Side-chain requirements of a nanobody interface on a Streptomyces LysR family regulator

The surface that the nanobody covers on its target, a LysR family transcriptional regulator from Streptomyces, is formed by strands, adjoining loops and one side of a helix. It presents proline, leucine and phenylalanine side chains among polar groups. All structures and outcomes described here are computed, and none has been tested by experiment.

The target sequence, which may represent a single domain, is: MRDGRADVSVVRLPVDQEGLEVRPLFQEPRVVMVPAEHRLAGRSSVTVTDLAGEHLLQDPDAVPEWRDVAVELRGRRRPDVPVVHQVEEKRELVAAKAGVCVLPLSTATVYTRPDVVALPVEGIGPNEVALAWTASRRSPSSTASRRPRQRL

The starting nanobody, numbered sequentially along its chain, is: QVQLQESGGGLVQAGGSLRLSCAASEHSPSINVVGWFRQAPGKEREFVAAIVLNINLPYYADSVKGRFTISRDNAKRTQYLQMSSLKPEDTAVYYCAAGSLYTIFSPFGSPDYWGQGTQVTVSS

Structure prediction before any mutation:
Amino acid sequence: MRDGRADVSVVRLPVDQEGLEVRPLFQEPRVVMVPAEHRLAGRSSVTVTDLAGEHLLQDPDAVPEWRDVAVELRGRRRPDVPVVHQVEEKRELVAAKAGVCVLPLSTATVYTRPDVVALPVEGIGPNEVALAWTASRRSPSSTASRRPRQRL
Amino acid sequence: QVQLQESGGGLVQAGGSLRLSCAASEHSPSINVVGWFRQAPGKEREFVAAIVLNINLPYYADSVKGRFTISRDNAKRTQYLQMSSLKPEDTAVYYCAAGSLYTIFSPFGSPDYWGQGTQVTVSS
């Protein structure tokens, strides 16, 4: 694989950057989605510690700050946690009081329902989106113009 | 074109309060977030507060949390910044801003619309 146009991907950070060039595009806050009747729902914001006793409806590794304080994970064994990938499914489970989920602010503004509220969360990192492409095979001075690939 | 007009700046002693207002001349479908930035002498403009309109969700810079409150009257196309417990460090030109989630929250973007700025001076 000598030379040519590099494929460019839109990725969510963090990524394993070995062998990649990464260019940040934007970042935004993340929020927690809770039932509207939740004890925290009246707050202007919450901390990651406030969420330690809640059940997260996503891979704990997606929210490492919560994973590090989560009460349910302190059993020293990590059971397989069902991973809920679709935003609509997460919203239904939050409304049913099955747990909470952390979403980008942009996602929360699109997927609204009156029985689920969004709260700012202190102590977690933002949603950060970047371009990434393979860097290991070229000098920058020999690169033809690049065109980012849009997948969002 | 949308124009933003601030009012309410002035001189106040430390510990005092001010309320800033900003009215937009018209609606724009591209405006999803409205807010306030400030620029102190010799410093870069920095985020102060914003509100996400369709979910009525306020955000604050750490330096103003608990002291400032942003609010919005959608019928008047007006946002307000209630500033309390003011400190000399709050001295700056305050700018009303409007845009999208990207243009307001991302350090890689810039608000689509700016006001002219209003001076707030907090004396010790």
């Amino acid at each position: 694989m000598r030379d040519g146009r590099a494929d460019v991907s839109v990725v969510r950070l963090p990524v394993d950057q070995e062998g990649l060039e990464v260019r940040p595009l934007f970042q935004e806050p993340r929020v927690v989605m809770v039932p509207a009747e939740h004890r925290l729902a009246g707050r202007s914001s919450v901390t990651v510690t406030d969420l330690a006793g809640e059940h997260l409806l996503q891979d704990p590794d997606a929210v490492p700050e919560w994973r590090d304080v989560a009460v349910e994970l302190r059993g020293r064994r990590r059971p397989d946690v069902p991973v809920v990938h679709q935003v609509e499914e997460k919203r239904e489970l939050v409304a049913a009081k099955a747990g909470v989920c952390v979403l980008p602010l942009s996602t929360a503004t699109v997927y609204t329902r009156p029985d689920v509220v969004a709260l700012p969360v202190e102590g977690i990192g933002p949603n950060e989106v970047a371009l990434a492409w393979t860097a290991s095979r070229r000098s920058p001075s020999s690169t033809a113009s690049r065109r980012p690939r849009q997948r969002l | 074109q949308v124009q933003l007009q601030e009012s309410g700046g002035g001189l106040v002693q430390a510990g005092g309060s001010l309320r800033l207002s900003c009215a937009a001349s018209e609606h724009s479908p591209s405006i999803n977030v409205v807010g306030w930035f400030r620029q102190a002498p010799g410093k870069e403009r920095e985020f102060v507060a914003a509100i996400v309109l369709n979910i009525n969700l306020p955000y604050y810079a750490d330096s103003v949390k608990g002291r400032f409150t942003i609010s919005r009257d959608n019928a008047k196309r007006t946002q307000y910044l209630q500033m309390s417990s003011l400190k000399p460090e709050d001295t700056a030109v305050y700018y009303c801003a409007a845009g999208s989630l990207y243009t307001i929250f991302s350090p890689f973007g810039s608000p689509d619309y700016w006001g002219q700025g209003t001076q707030v001076t907090v004396s010790s």

In the starting model, the binder's CDR2 loop meets target Pro29, Leu105, Thr109, Ala118 and Pro120. CDR3 follows the target from Pro24 to Pro29 and also reaches the helix at Leu105 and Ser106, while framework Lys65 forms a salt bridge with target Glu122. Each variant is made from, and compared with, the best design so far, called the template.

The variant combining Ile55Asp in CDR2 with Phe108Tyr in CDR3 ranks lower than the starting template. Binder Ile55 rests against target Thr109, and Phe108 against target Pro24 and Phe26, but the variant cannot be placed reliably. Both replacements bring polar groups to nonpolar contacts, and either could be responsible.

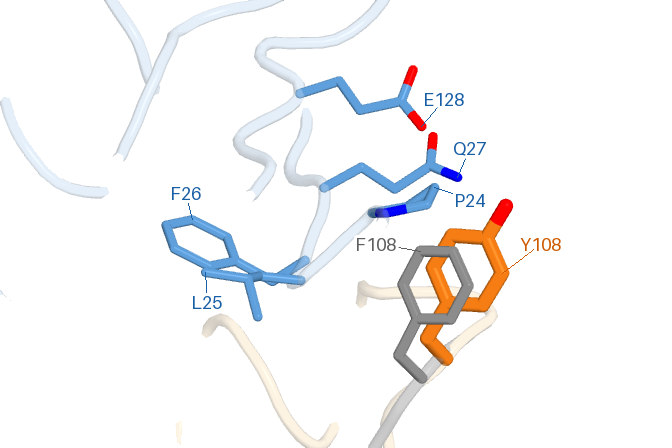
Phe108Tyr, overlaid on the template pose near target Pro24, Phe26 and Gln27, with the old side chain gray, the new one orange and target residues blue. Throughout, dashed lines are the polar contacts of just the one model drawn; some don't hold up in repeat predictions, and the text doesn't count them.

Asn54Ser, in CDR2, gives a predicted loss. Binder Asn54 hydrogen-bonds to the backbone of target Thr109, and with serine the binding mode becomes uncertain. Serine can also form hydrogen bonds, but it may be too short to reach this partner.

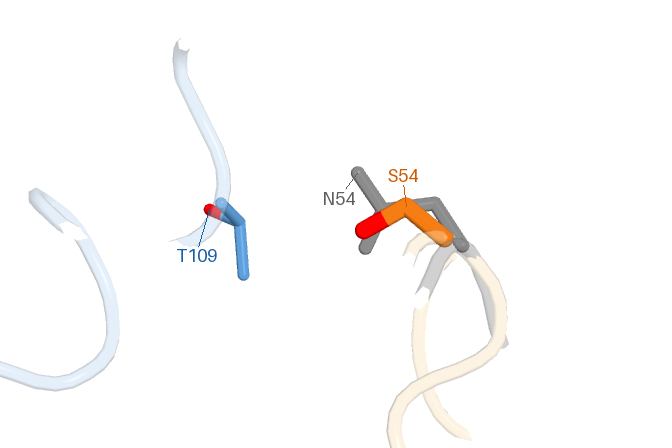
Asn54Ser beside target Thr109.

With Phe105Leu in CDR3, the design ranks lower. The binder's phenyl ring lies against target Pro29 and Leu105, whereas the leucine variant has no dependable placement. Leucine is still hydrophobic, so the size or flat shape of the ring probably matters.

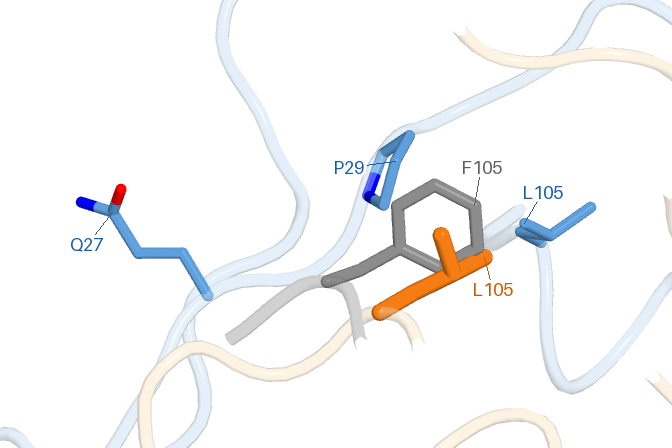
Phe105Leu with target Gln27, Pro29 and Leu105.

Phe105Thr, at the same binder position, is a predicted loss. No reliable complex emerges, plausibly because a small, partly polar side chain cannot cover target Pro29 and Leu105 as the ring does.

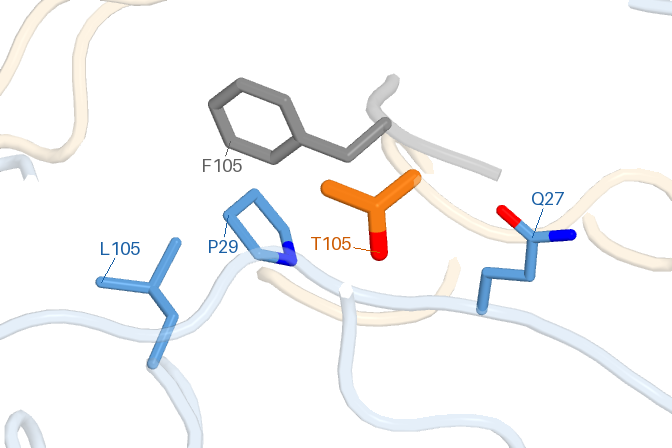
Phe105Thr with target Gln27, Pro29 and Leu105.

Gly109Leu, in CDR3, brings a large predicted gain. The glycine has no steady contact with the target, but the leucine meets target Phe26, and neighbouring binder Phe108 now touches target Gln27. The leucine appears to extend the hydrophobic cover of Phe26 and may also restrain a flexible loop. This variant becomes the template.

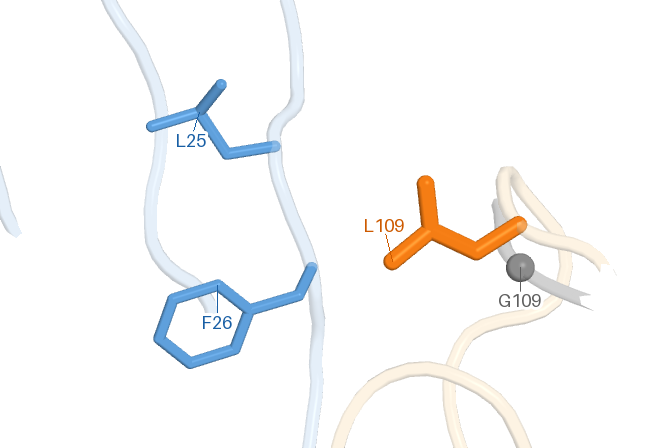
Gly109Leu near target Leu25 and Phe26.

The CDR2 pair Leu57Tyr and Tyr59Leu ranks far lower. In the template, binder Leu57 touches target Pro120, while Tyr59 spans target Pro29, Leu105 and Pro120. Exchanging the two side chains leaves the complex poorly defined. The ring may be needed at its original position, although the two effects cannot be separated.

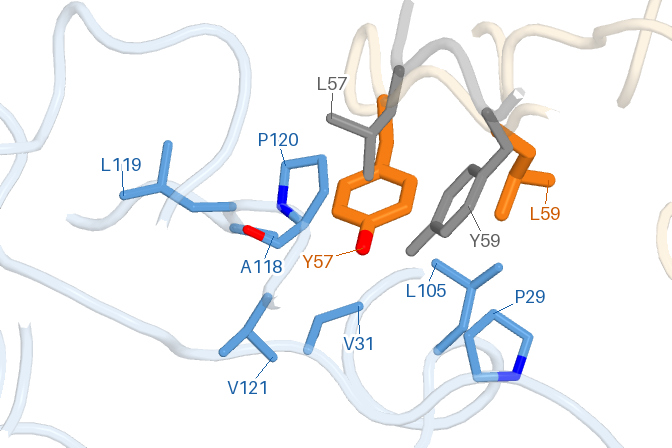
Leu57Tyr and Tyr59Leu among target Pro29, Val31, Leu105, Ala118 and Pro120.

Tyr59Ser alone produces a large predicted loss. Serine retains a hydroxyl but lacks the ring that bridges target Pro29, Leu105 and Pro120, and no trustworthy arrangement is found. This suggests that the tyrosine contributes mainly through its nonpolar surface.

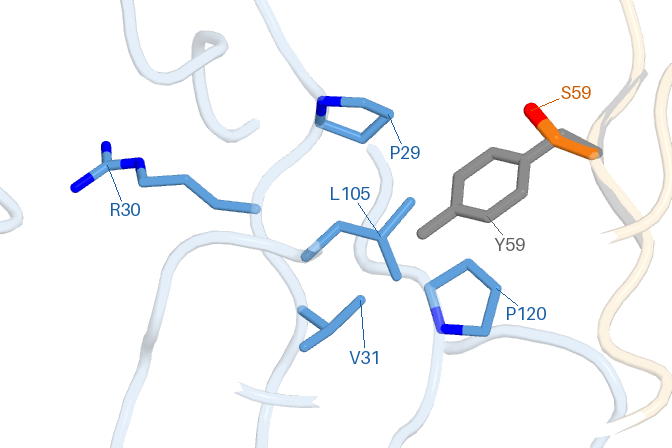
Tyr59Ser, overlaid on the template pose near target Pro29, Leu105 and Pro120.

Combining Tyr59Leu with Phe108Arg puts the design far lower in rank. Besides removing the ring at binder position 59, the pair puts a flexible, charged side chain where Phe108 lies along target Pro24, Leu25, Phe26 and Gln27. The variant's placement is unresolved, and neither replacement can be singled out.

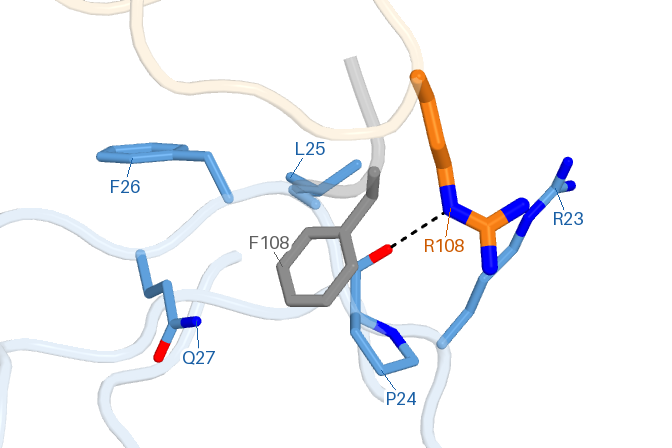
Phe108Arg near target Arg23, Pro24, Leu25, Phe26 and Gln27.

For Asn54Ser together with Ser106Gly, the predicted loss is large. Binder Ser106, in CDR3, touches target Phe26 and hydrogen-bonds to the backbone of target Gln27, much as Asn54 does with Thr109. The variant has no reliable binding mode, perhaps because both loops lose a polar anchor. Asn54Ser is already unfavourable alone, so the glycine's share is unclear.

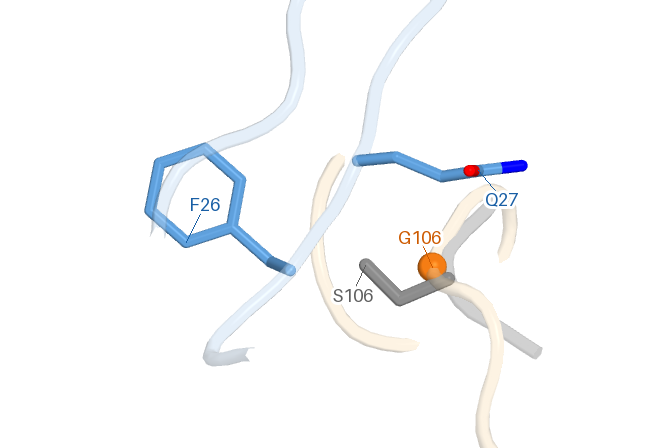
Ser106Gly, overlaid on the template pose beside target Phe26 and Gln27.

A variant carrying Ser106Asn and Phe108Leu ranks far lower. Both binder positions face the target strand around Phe26 and Gln27, and the altered loop finds no convincing fit. Asparagine may be poorly shaped for the serine's hydrogen bond, or leucine may cover the strand less well than a ring.

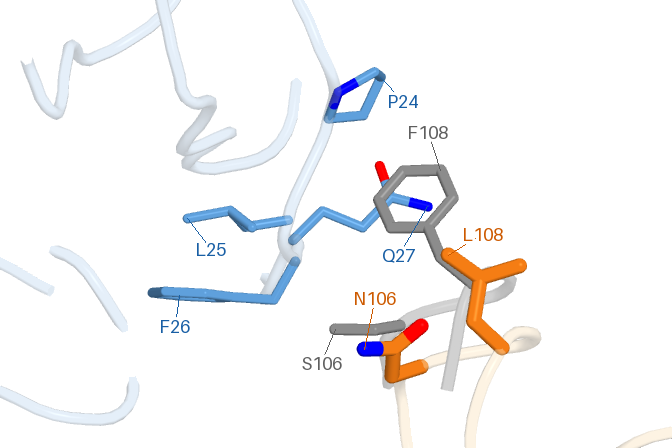
Ser106Asn and Phe108Leu along target Pro24, Leu25, Phe26 and Gln27.

Tyr59Val results in a large predicted loss. Valine is nonpolar, but probably too short to span target Pro29, Leu105 and Pro120 as the tyrosine does, and the model is again uncertain. Taken with the serine variant, this points to a need for reach as well as hydrophobicity.

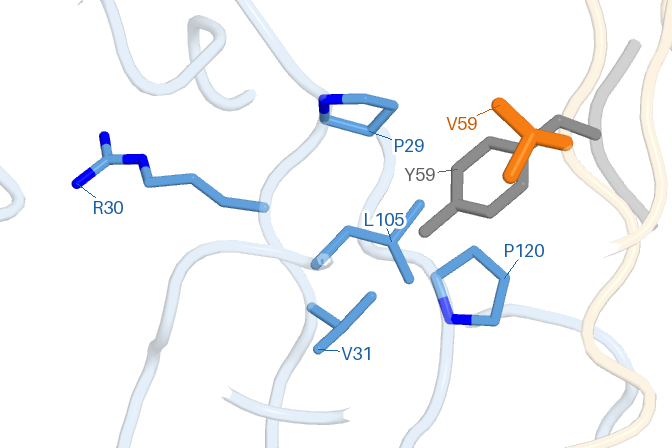
Tyr59Val with target Pro29, Val31, Leu105 and Pro120.

The CDR3 replacements Tyr102Asn and Ser106Asp together rank far lower. Binder Tyr102 contacts target Phe26, Glu28 and Ser106, and binder Ser106 bonds to the Gln27 backbone, but the variant cannot be positioned with confidence. Loss of the ring could explain this, as could a negative charge introduced near Phe26 and Glu28.

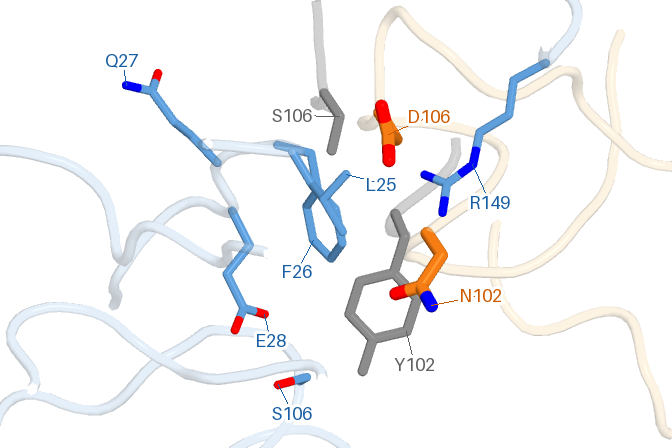
Tyr102Asn and Ser106Asp near target Phe26, Gln27, Glu28 and Ser106.

Val33Ala, in CDR1, leaves the rank essentially unchanged. Neither side chain makes a steady contact with the target, which fits this tolerance, although the binder's modelled position shifts. The template keeps its valine.

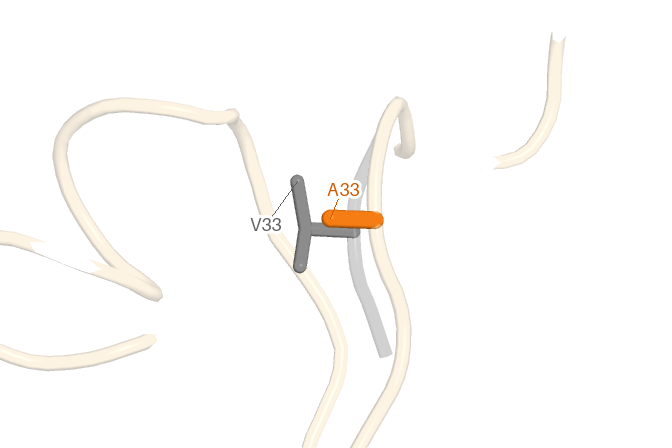
Val33Ala, with no target residue close enough to be drawn.

Ser106Ala carries a large predicted loss. Alanine lacks only the hydroxyl of the binder's serine, yet the complex is no longer well defined. This single replacement suggests that the hydrogen bond to the backbone of target Gln27 is an important anchor for CDR3.

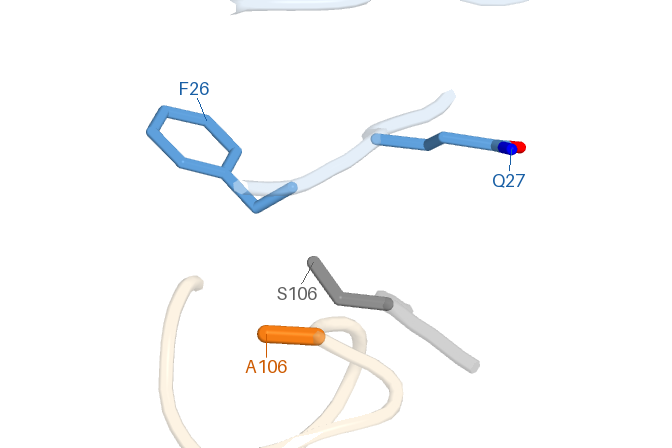
Ser106Ala beside target Phe26 and Gln27.

With Ser106Thr, the design ranks higher. Threonine keeps both the hydrogen bond to the target Gln27 backbone and the contact with Phe26, and it also fits against Gln27. Binder Phe108 gives up its contacts with those two residues, but the added methyl group, alongside a preserved hydroxyl, seems to compensate. Thr106 joins Leu109 in the template.

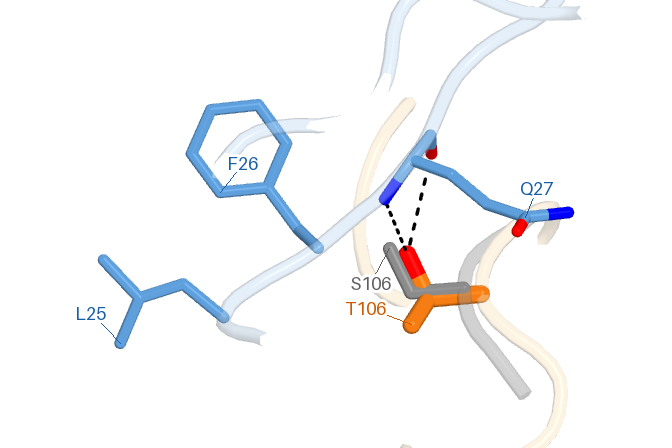
Ser106Thr near target Leu25, Phe26 and Gln27.

Tyr59Phe and Leu101Tyr jointly yield a predicted gain. Binder Phe59 retains the contacts with target Pro29, Leu105 and Pro120 and adds Val31, a nonpolar setting that suits a ring without a hydroxyl. In CDR3, Tyr101 keeps the leucine's contacts with target Leu105 and Ser106 and extends to Thr109, with which it forms a hydrogen bond. Either replacement or both may account for the gain, and both enter the template.

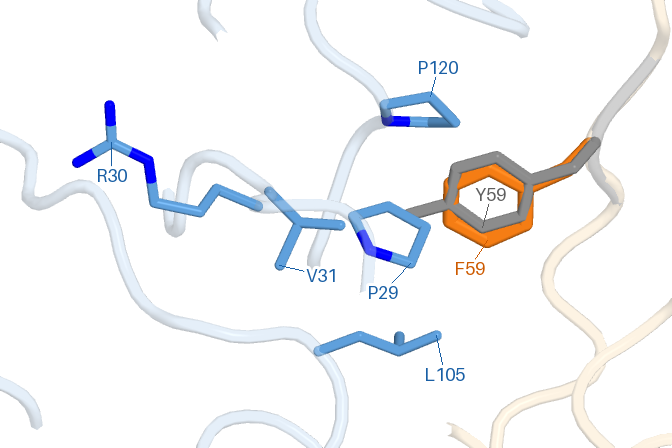
Tyr59Phe among target Pro29, Val31, Leu105 and Pro120.

Phe105Tyr ranks lower than this template. Like the binder's phenylalanine, the tyrosine lies against target Pro29 and Leu105 and hydrogen-bonds through its own backbone to Gln27, so the contacts do not explain the loss. The added hydroxyl may be costly to bury, and Phe105 is retained.

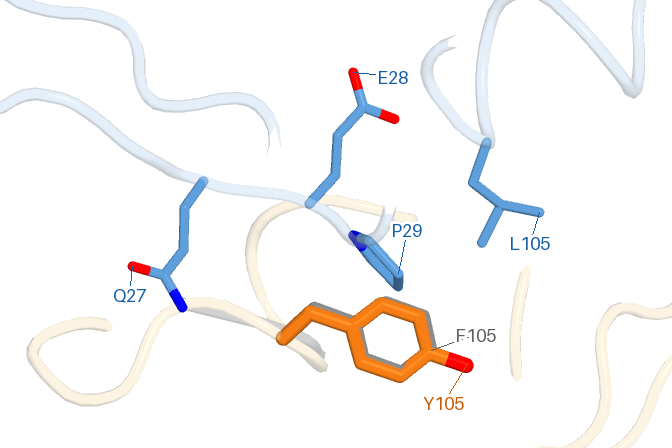
Phe105Tyr with target Gln27, Glu28, Pro29 and Leu105.

The best design overall carries Tyr59Phe, Leu101Tyr, Ser106Thr and Gly109Leu. It ranks far higher than the starting nanobody, and its interface is modelled with confidence.

Its sequence is: QVQLQESGGGLVQAGGSLRLSCAASEHSPSINVVGWFRQAPGKEREFVAAIVLNINLPFYADSVKGRFTISRDNAKRTQYLQMSSLKPEDTAVYYCAAGSYYTIFTPFLSPDYWGQGTQVTVSS

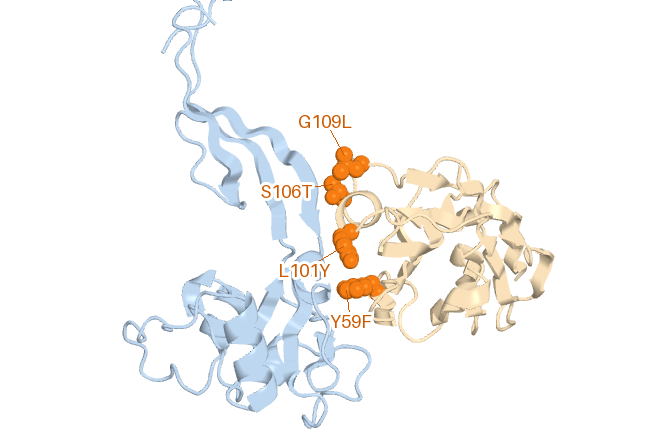
The final complex, with the target pale blue, the binder pale orange and side chains that differ from the start shown as orange spheres.

On this target, the predictions favour aromatic cover of the nonpolar surface around Pro29 and Leu105. Binder position 105 does best with phenylalanine, and position 59 with a ring long enough to reach target Pro120 as well. Tyrosines at binder positions 101 and 102 suit the helix, hydrogen-bonding to target Thr109 and Ser106 respectively, though neither is tested alone. Along the target strand, binder Phe108 covers Pro24 and Leu25. Leucine is strongly preferred to glycine at binder position 109, although its contact with Phe26 is not among the steady ones in the final model.

The favoured polar anchors engage the target backbone: asparagine at binder position 54 for Thr109, and a small hydroxyl side chain at position 106, preferably threonine, for Gln27. Binder Val52, Ile55, Leu57 and Pro107 and the salt bridge from Lys65 to target Glu122 complete the interface, with their individual contributions untested. The predictions argue against small side chains at binder position 59, against leucine, threonine or tyrosine at 105, against shortening Asn54 and against removing the hydroxyl at 106. Charged replacements at 55, 106 and 108 also warrant caution, but they appear only in paired variants, so the evidence against them is weaker.